# Nanobody mutations against a DUF2188 domain-containing protein

Target, a DUF2188 domain-containing protein from Actinomycetota: MTAAPNRYVVDVRRDGGWVVAIVDPSGRDASLRACRDETEALTYASTVRQHIFWLSEEKLREYYRLPEPGREA

Starting nanobody, numbered sequentially along the chain: QVQLVESGGGLVQPGGSLRLSCAASGFTYPIEFMAWFRQAPGKEREGVSWLKVSNGATTYVDSVKDRFTISRHNANNTVYLQMNMLKPEDTAIYYCAALELIILSGSIRNKKYWGQGTQVTVSS

Co-folded model of the target and the binder:
């Protein structure tokens, strides 16, 4: 089994408001969370990045209730 | 351009010590975390320790607690792993990892980087 760690990405977006996206390896938004302000968004995103760093993809999906990654072209 | 270069691996007897170094260069954006992972033959790569750059907080996998210490020199973006009381089960390729925060107008994303690894062998 390839030893590559978790390939998920967290994207903090400012698009009319603060949104944190958890992006799966296929490039799809697996989770979107609207946040009240910059502090909430950055704090949540930092927490998710710690989990991405430490957890396997499977454990991350379980923890955050994420769907299986989409089919990739 | 971005480089993570590990050094300090080698062959050591059980009970011995090694100090691994990881020199990071070429980053345009802040590094949020630096970490050590390891991969033993036939096994998945596992996290060993990580360090949050902003506040120095550290975490260790239970099997290395009180034997390994992660540390960082602020001035040169070098992270270390001091490994004491080494056991045969610590035998692995040790990889340095860093997480860069890509800060753009309207977006902040993470990007993870890996070094090429340094071999640690603990054998009689």
């Amino acid at each position: 089994m390839t030893a590559a760690p978790n390939r998920y990405v967290v994207d903090v977006r400012r698009d009319g408001g603060w949104v944190v996206a958890i992006v799966d390896p296929s490039g799809r938004d697996a989770s979107l969370r609207a946040c009240r302000d910059e502090t909430e968004a950055l704090t949540y995103a930092s927490t998710v990045r710690q989990h991405i760093f430490w957890l396997s993809e499977e454990k991350l999906r379980e923890y955050y209730r994420l769907p299986e990654p989409g089919r990739e072209a | 351009q971005v480089q993570l270069v590990e050094s300090g691996g080698g062959l050591v007897q059980p009970g011995g010590s090694l100090r691994l170094s990881c020199a990071a260069s070429g980053f345009t954006y802040p590094i949020e975390f630096m970490a050590w992972f390891r991969q033993a033959p036939g096994k998945e790569r596992e996290g060993v320790s990580w360090l949050k750059v902003s506040n120095g907080a550290t975490t260790y996998v239970d099997s290395v607690k009180d034997r390994f210490t992660i540390s960082r020199h602020n001035a040169n973006n070098t992270v270390y792993l001091q490994m004491n009381m080494l056991k045969p089960e610590d035998t692995a390729i040790y990889y340095c990892a860093a997480l860069e925060l890509i800060i753009l107008s309207g977006s902040i994303r993470n990007k993870k980087y890996w070094g090429q690894g340094t071999q640690v062998t603990v054998s009689s």

All structures and binding changes described here were predicted, not measured.

## F33->Y and N110->S

Predicted binding was reduced by F33->Y in CDR1 with N110->S in CDR3, and the starting sequence remained the working design. F33 had rested against the target helix at R49, Q50 and F53. N110 had touched target V9 and R49 and hydrogen-bonded to the V10 backbone. The mutant could not be placed reliably, leaving the cause unclear.

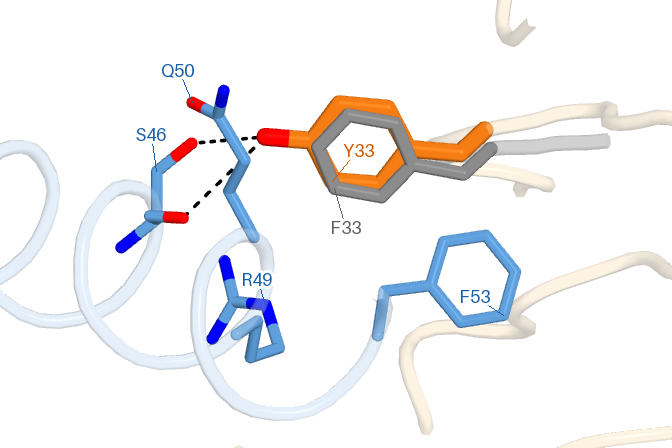
F33->Y near target R49, Q50 and F53, with the old side chain gray, the new one orange and target residues blue. These views use one predicted model apiece and draw its polar contacts as dashes; the text goes by what most predictions agree on, which may be fewer bonds.

## S105->T and G106->Y

The CDR3 pair S105->T and G106->Y improved predicted binding and entered the working design. Y106 kept glycine's backbone hydrogen bond to target R14 and added packing against D15 in the same loop. T105 formed a backbone hydrogen bond to R14, where serine had made no lasting contact. Binder L104 and I108 also engaged R14, although K52 lost its bond to target S46. A better hold on this loop probably explained the gain.

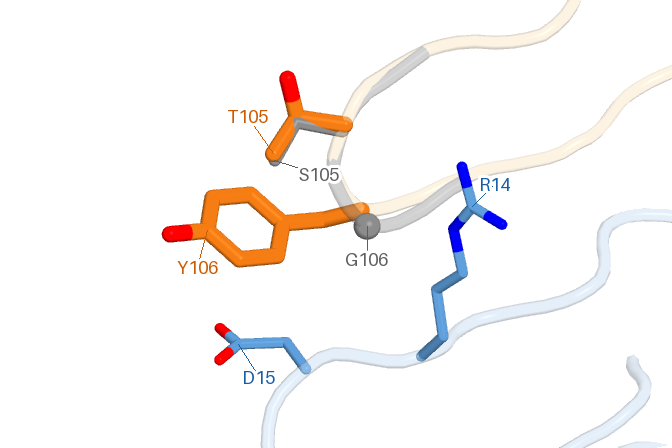
S105->T and G106->Y beside target R14 and D15.

## F33->Y and K112->Y

With F33->Y and the CDR3 mutation K112->Y, the mutant outperformed the working design in silico and replaced it. K112 had touched target F53 and bonded to the backbones of N6 and I52. Y112 instead packed against P5, N6, I52 and F53 and bonded to the F53 backbone. Its ring plausibly suited this largely nonpolar patch better than lysine did. Y33 kept target F53 but lost target Q50.

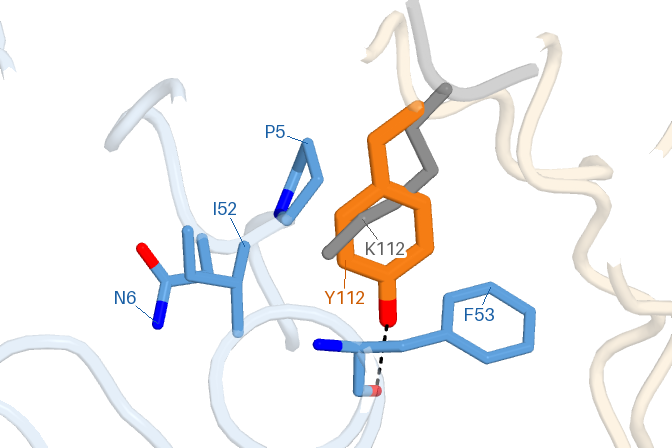
K112->Y among target P5, N6, I52 and F53.

## L101->T and Y112->D

L101->T with Y112->D, both in CDR3, made binding far less likely by the model, and neither was kept. L101 had lain against target R49, and Y112 had covered the patch around P5 and F53. No dependable pose emerged. Both replacements were smaller and more polar, and aspartate may have been costly to bury.

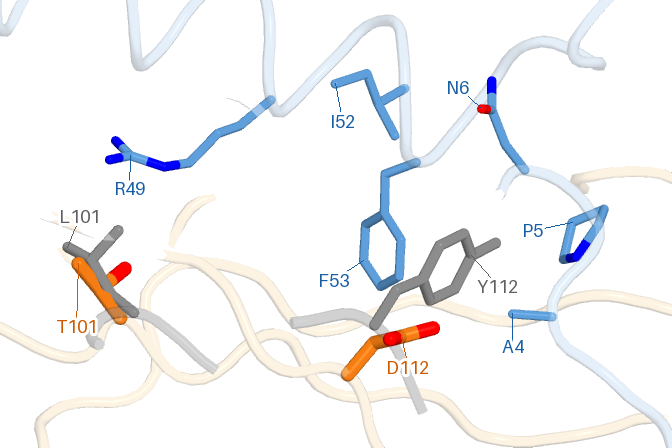
L101->T and Y112->D with target P5, R49, I52 and F53.

## Y33->M and I108->E

A large loss of affinity was expected from Y33->M with I108->E, so the working design stood. Y33 had contacted target F53, while I108 in CDR3 had paired with the V12 backbone and packed against R14. The model found no convincing complex. Losing an aromatic ring or putting a charge in place of isoleucine could each have been responsible.

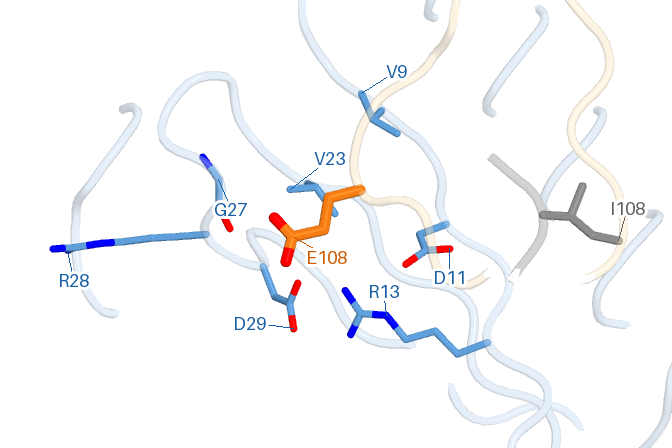
I108->E, overlaid on the earlier design's pose, near target V9, D11 and R13.

## A97->I and N110->W

The CDR3 mutant carrying A97->I and N110->W underperformed in silico and was dropped. Like alanine, I97 only grazed target F53. W110 made a backbone bond to target V10 and reached V12, L42, A45 and R49, but the pose shifted. Binder Y33 and L99 came off target F53, and L101 came off R49. The bulky indole may have gained its contacts by displacing others.

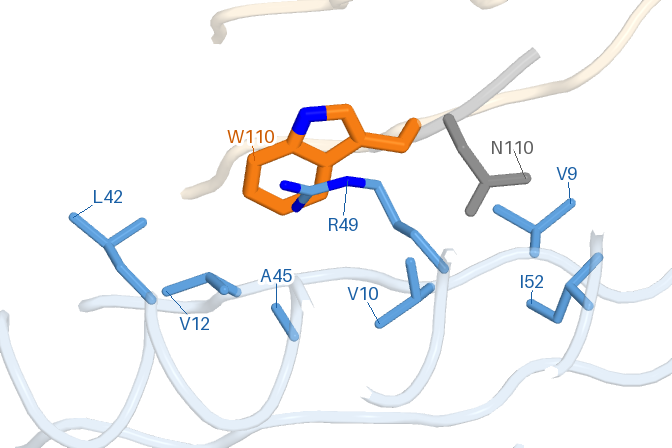
N110->W among target V10, V12, L42, A45 and R49.

## T105->D and Y112->R

Predicted binding fell sharply with T105->D and Y112->R, and both were discarded. T105 had bonded to target R14, and Y112 had packed around P5 and F53. Without a trustworthy pose, any benefit of an acid near R14 could not be judged. Arginine was another charged replacement for a ring on a nonpolar patch, a possible cause of the loss.

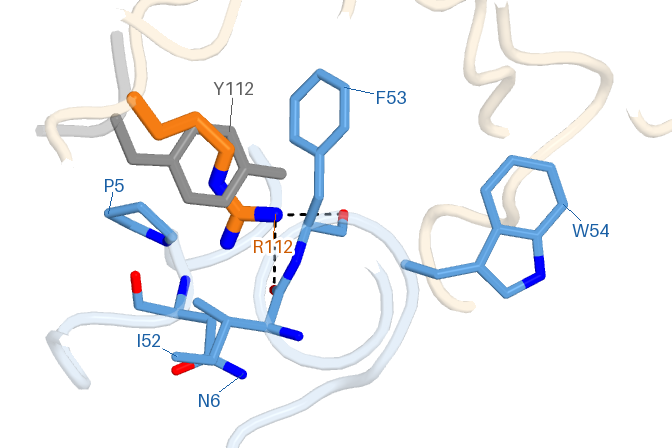
Y112->R near target P5, N6, I52 and F53.

## I108->A and N110->Q

By the model, I108->A with N110->Q was much less likely to bind, and the working design was retained. The original residues had run along the target strand, I108 bonding to V12 and N110 to the Y8 and V10 backbones. The mutant's placement was uncertain. Alanine removed nonpolar bulk and glutamine lengthened the amide's reach, either of which might have disturbed this pairing.

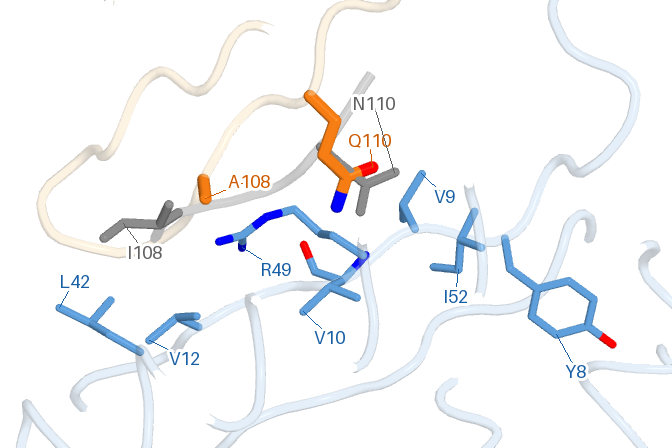
I108->A and N110->Q along target Y8, V9, V10 and V12.

## Y106->R and I108->L

Y106->R and I108->L were together expected to reduce affinity and were not adopted. Both positions kept their backbone bonds, but R106 lost the packing on target D15 and formed no salt bridge with it. L108 leaned on target V12 instead of R14. Binder L104 and T105 also lost their bonds to R14, suggesting a looser grip on the loop.

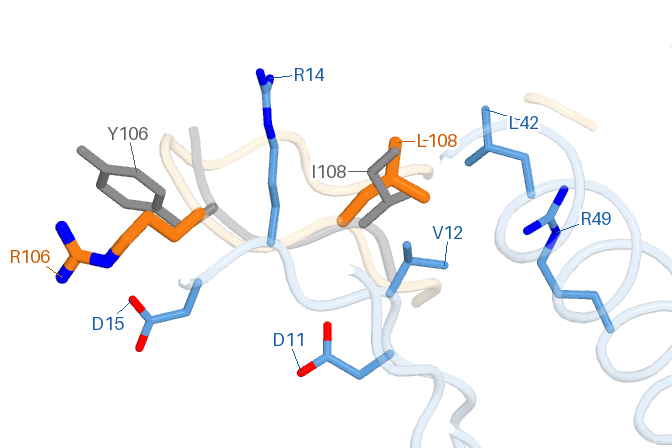
Y106->R and I108->L beside target V12, R14 and D15.

## L101->K and L104->R

The CDR3 mutations L101->K and L104->R greatly reduced predicted binding and were set aside. L101 had packed against target R49, and the L104 backbone had bonded to R14. No reliable complex was obtained. Each mutation placed a positive charge near a target arginine, so repulsion was a plausible cause.

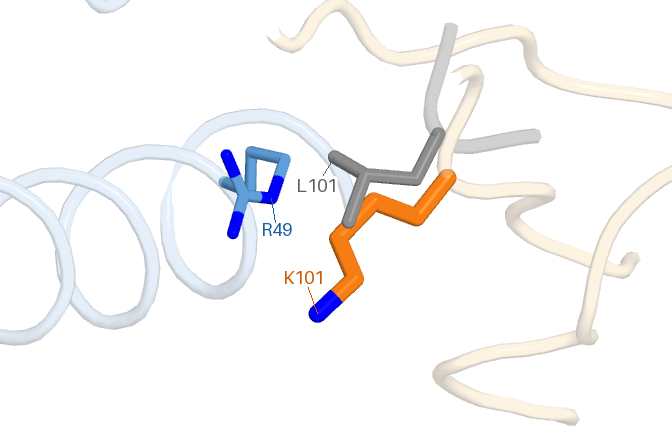
L101->K next to target R49.

## W50->Q and N110->S

Enhanced affinity was expected for W50->Q in CDR2 with N110->S, and this mutant became the working design. Binder Q50 gave up tryptophan's contact with target W54, kept F53 and hydrogen-bonded to target Q50. S110 lost target Y8 and V9 but stayed against R49 and held V10 through both a backbone pairing and a side-chain bond. Binder E32 gained packing on R49, while L99 lost F53 and S107 lost its bond to D11.

The new hydrogen bonds may have outweighed those losses. N110->S had also been in the first mutant, so its effect may depend on the accompanying residues.

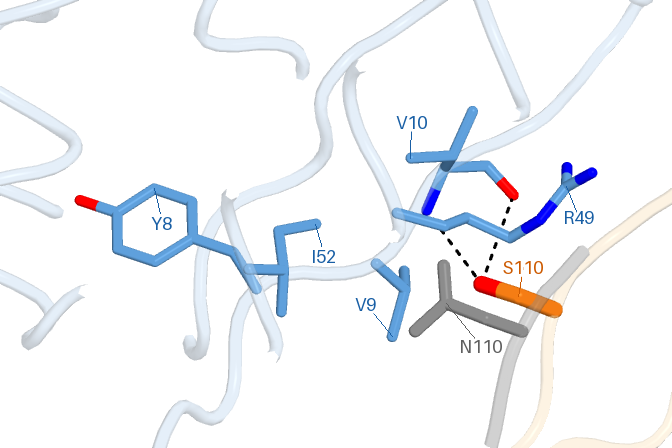
N110->S beside target Y8, V9, V10 and R49.

## Q50->W and K52->N

In CDR2, Q50->W with K52->N lowered predicted binding, and the working design stayed as it was. W50 regained target W54 but lost F53 and the bond to target Q50, and binder E32 stopped packing on R49. K52 had only brushed target S46 and N52 made no lasting contact, so position 50 seemed the likelier cause.

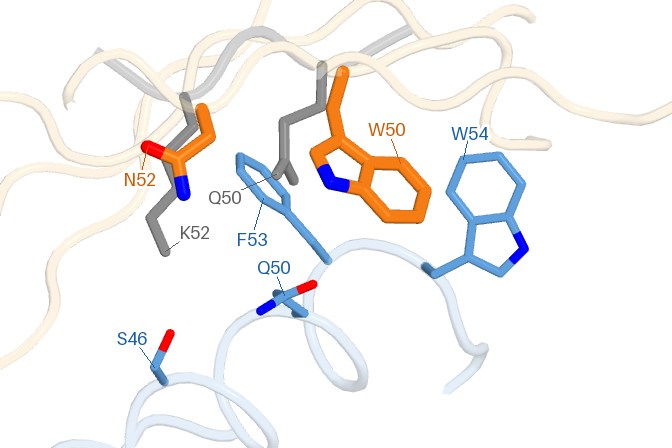
Q50->W and K52->N facing target S46, Q50, F53 and W54.

## Y106->G and S110->N

Restoring starting residues through Y106->G and S110->N gave a mutant that badly underperformed in silico and was not kept. G106 retained the backbone bond to target R14 but lost D15, and binder T105 let go of R14. N110 returned to target Y8 and V9 but lost the backbone-to-backbone pairing with V10. The bond between binder Q50 and target Q50 also disappeared, so the loss may have been spread across the interface.

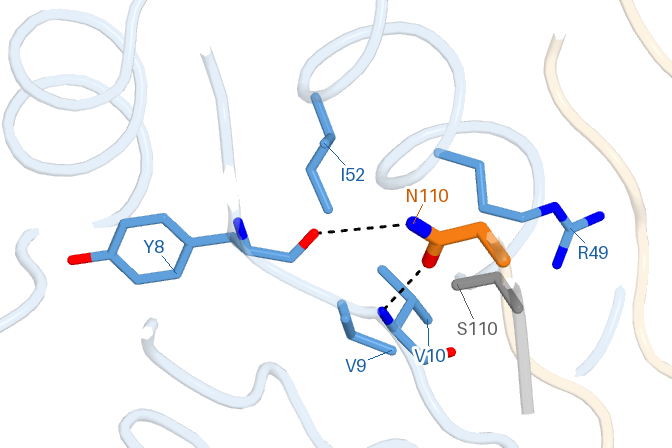
S110->N beside target Y8, V9, V10 and R49.

## Y106->W and S107->I

The model rated binding far less likely with Y106->W and S107->I, and both were rejected. W106 kept the backbone bond to target R14 but missed D15. I107 packed against target D11 and R13, which serine had hardly touched. Binder E32, Y33 and L101 lost packing on the target helix, suggesting that extra bulk on one side had unsettled the other.

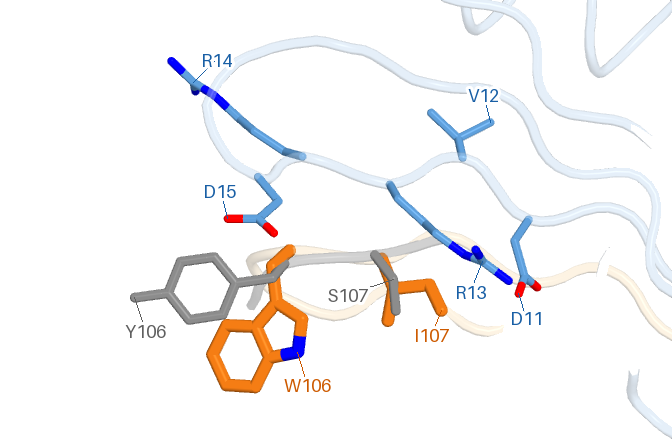
Y106->W and S107->I along target D11, R13, R14 and D15.

## Q50->W and Y106->G

Q50->W combined with Y106->G was expected to reduce affinity greatly and was not carried forward. The bond to target Q50 and the packing on D15 disappeared, as did binder T105's bond to R14. Binder F37 and A97 gained contact with target F53, apparently without compensating. The loss exceeded that of Q50->W with K52->N, consistent with Y106 mattering.

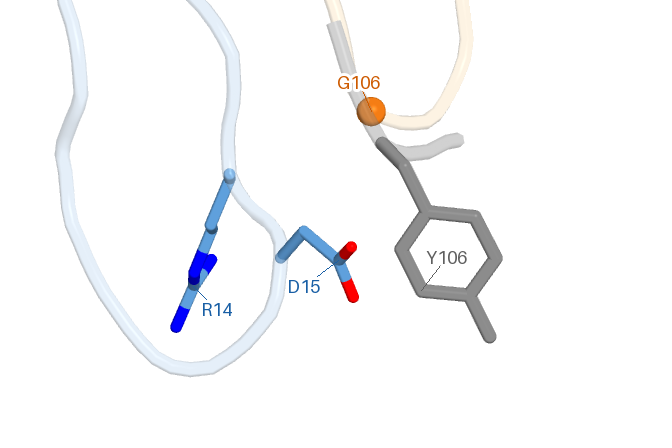
Y106->G beside target R14 and D15.

## Q50->W and S110->E

Predicted binding dropped steeply with Q50->W and S110->E, leaving the working design in place. The original side chains had hydrogen-bonded to target Q50 and the V10 backbone, respectively, and the mutant had no credible pose. Earlier W50 designs had docked, casting suspicion on glutamate, which cannot donate a hydrogen bond as serine does.

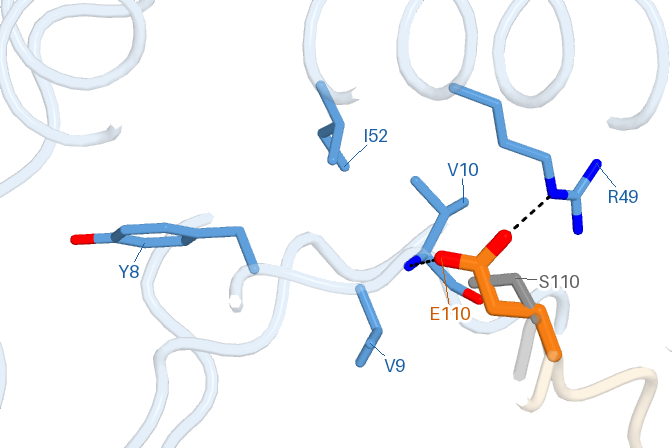
S110->E near target Y8, V9, V10 and R49.

## The resulting design

The best design carried F33->Y, W50->Q, S105->T, G106->Y, N110->S and K112->Y. Its predicted binding was greatly improved over the start, and its interface was modelled with confidence.

Final sequence: QVQLVESGGGLVQPGGSLRLSCAASGFTYPIEYMAWFRQAPGKEREGVSQLKVSNGATTYVDSVKDRFTISRHNANNTVYLQMNMLKPEDTAIYYCAALELIILTYSIRSKYYWGQGTQVTVSS

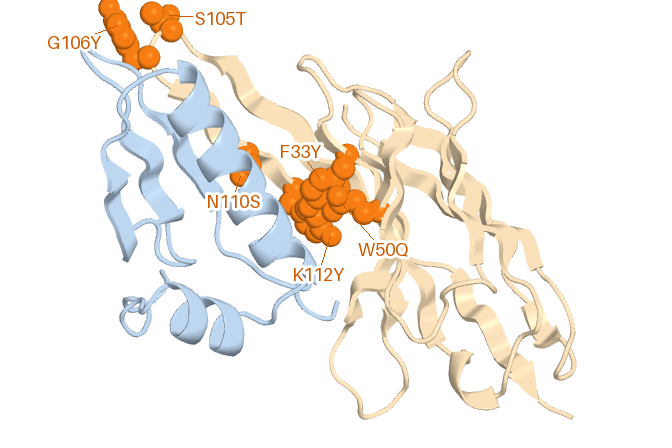
The final complex, with the target pale blue, the binder pale orange and the changed side chains as orange spheres.

## What the target wants

The predictions favored a CDR3 paired with the target strand and adjoining loop, with binder 104 to 106 bonded to R14, I108 to V12 and S110 to V10. Mutations always came in pairs, so individual preferences remain inferences. The favored side chains were threonine at 105, tyrosine at 106 against target D15, isoleucine at 108, and a small hydrogen-bond donor at 110 alongside glutamine at 50. Binder R109 supplied a salt bridge to target D11.

On the helix, target R49 was met by an acid, binder E32, and by leucines at 99 and 101. Target F53 was met by Y33, A35 and binder Q50, whose amide also bonded to target Q50. Binder Y112 ended against target P5, as did framework F37 and R45.

The predictions disfavored mutants with charges replacing the residues at 101, 104, 108 or 112, longer side chains at 110, or glycine, arginine or tryptophan in place of Y106. Extra packing along the strand did not help when contacts with the helix were lost.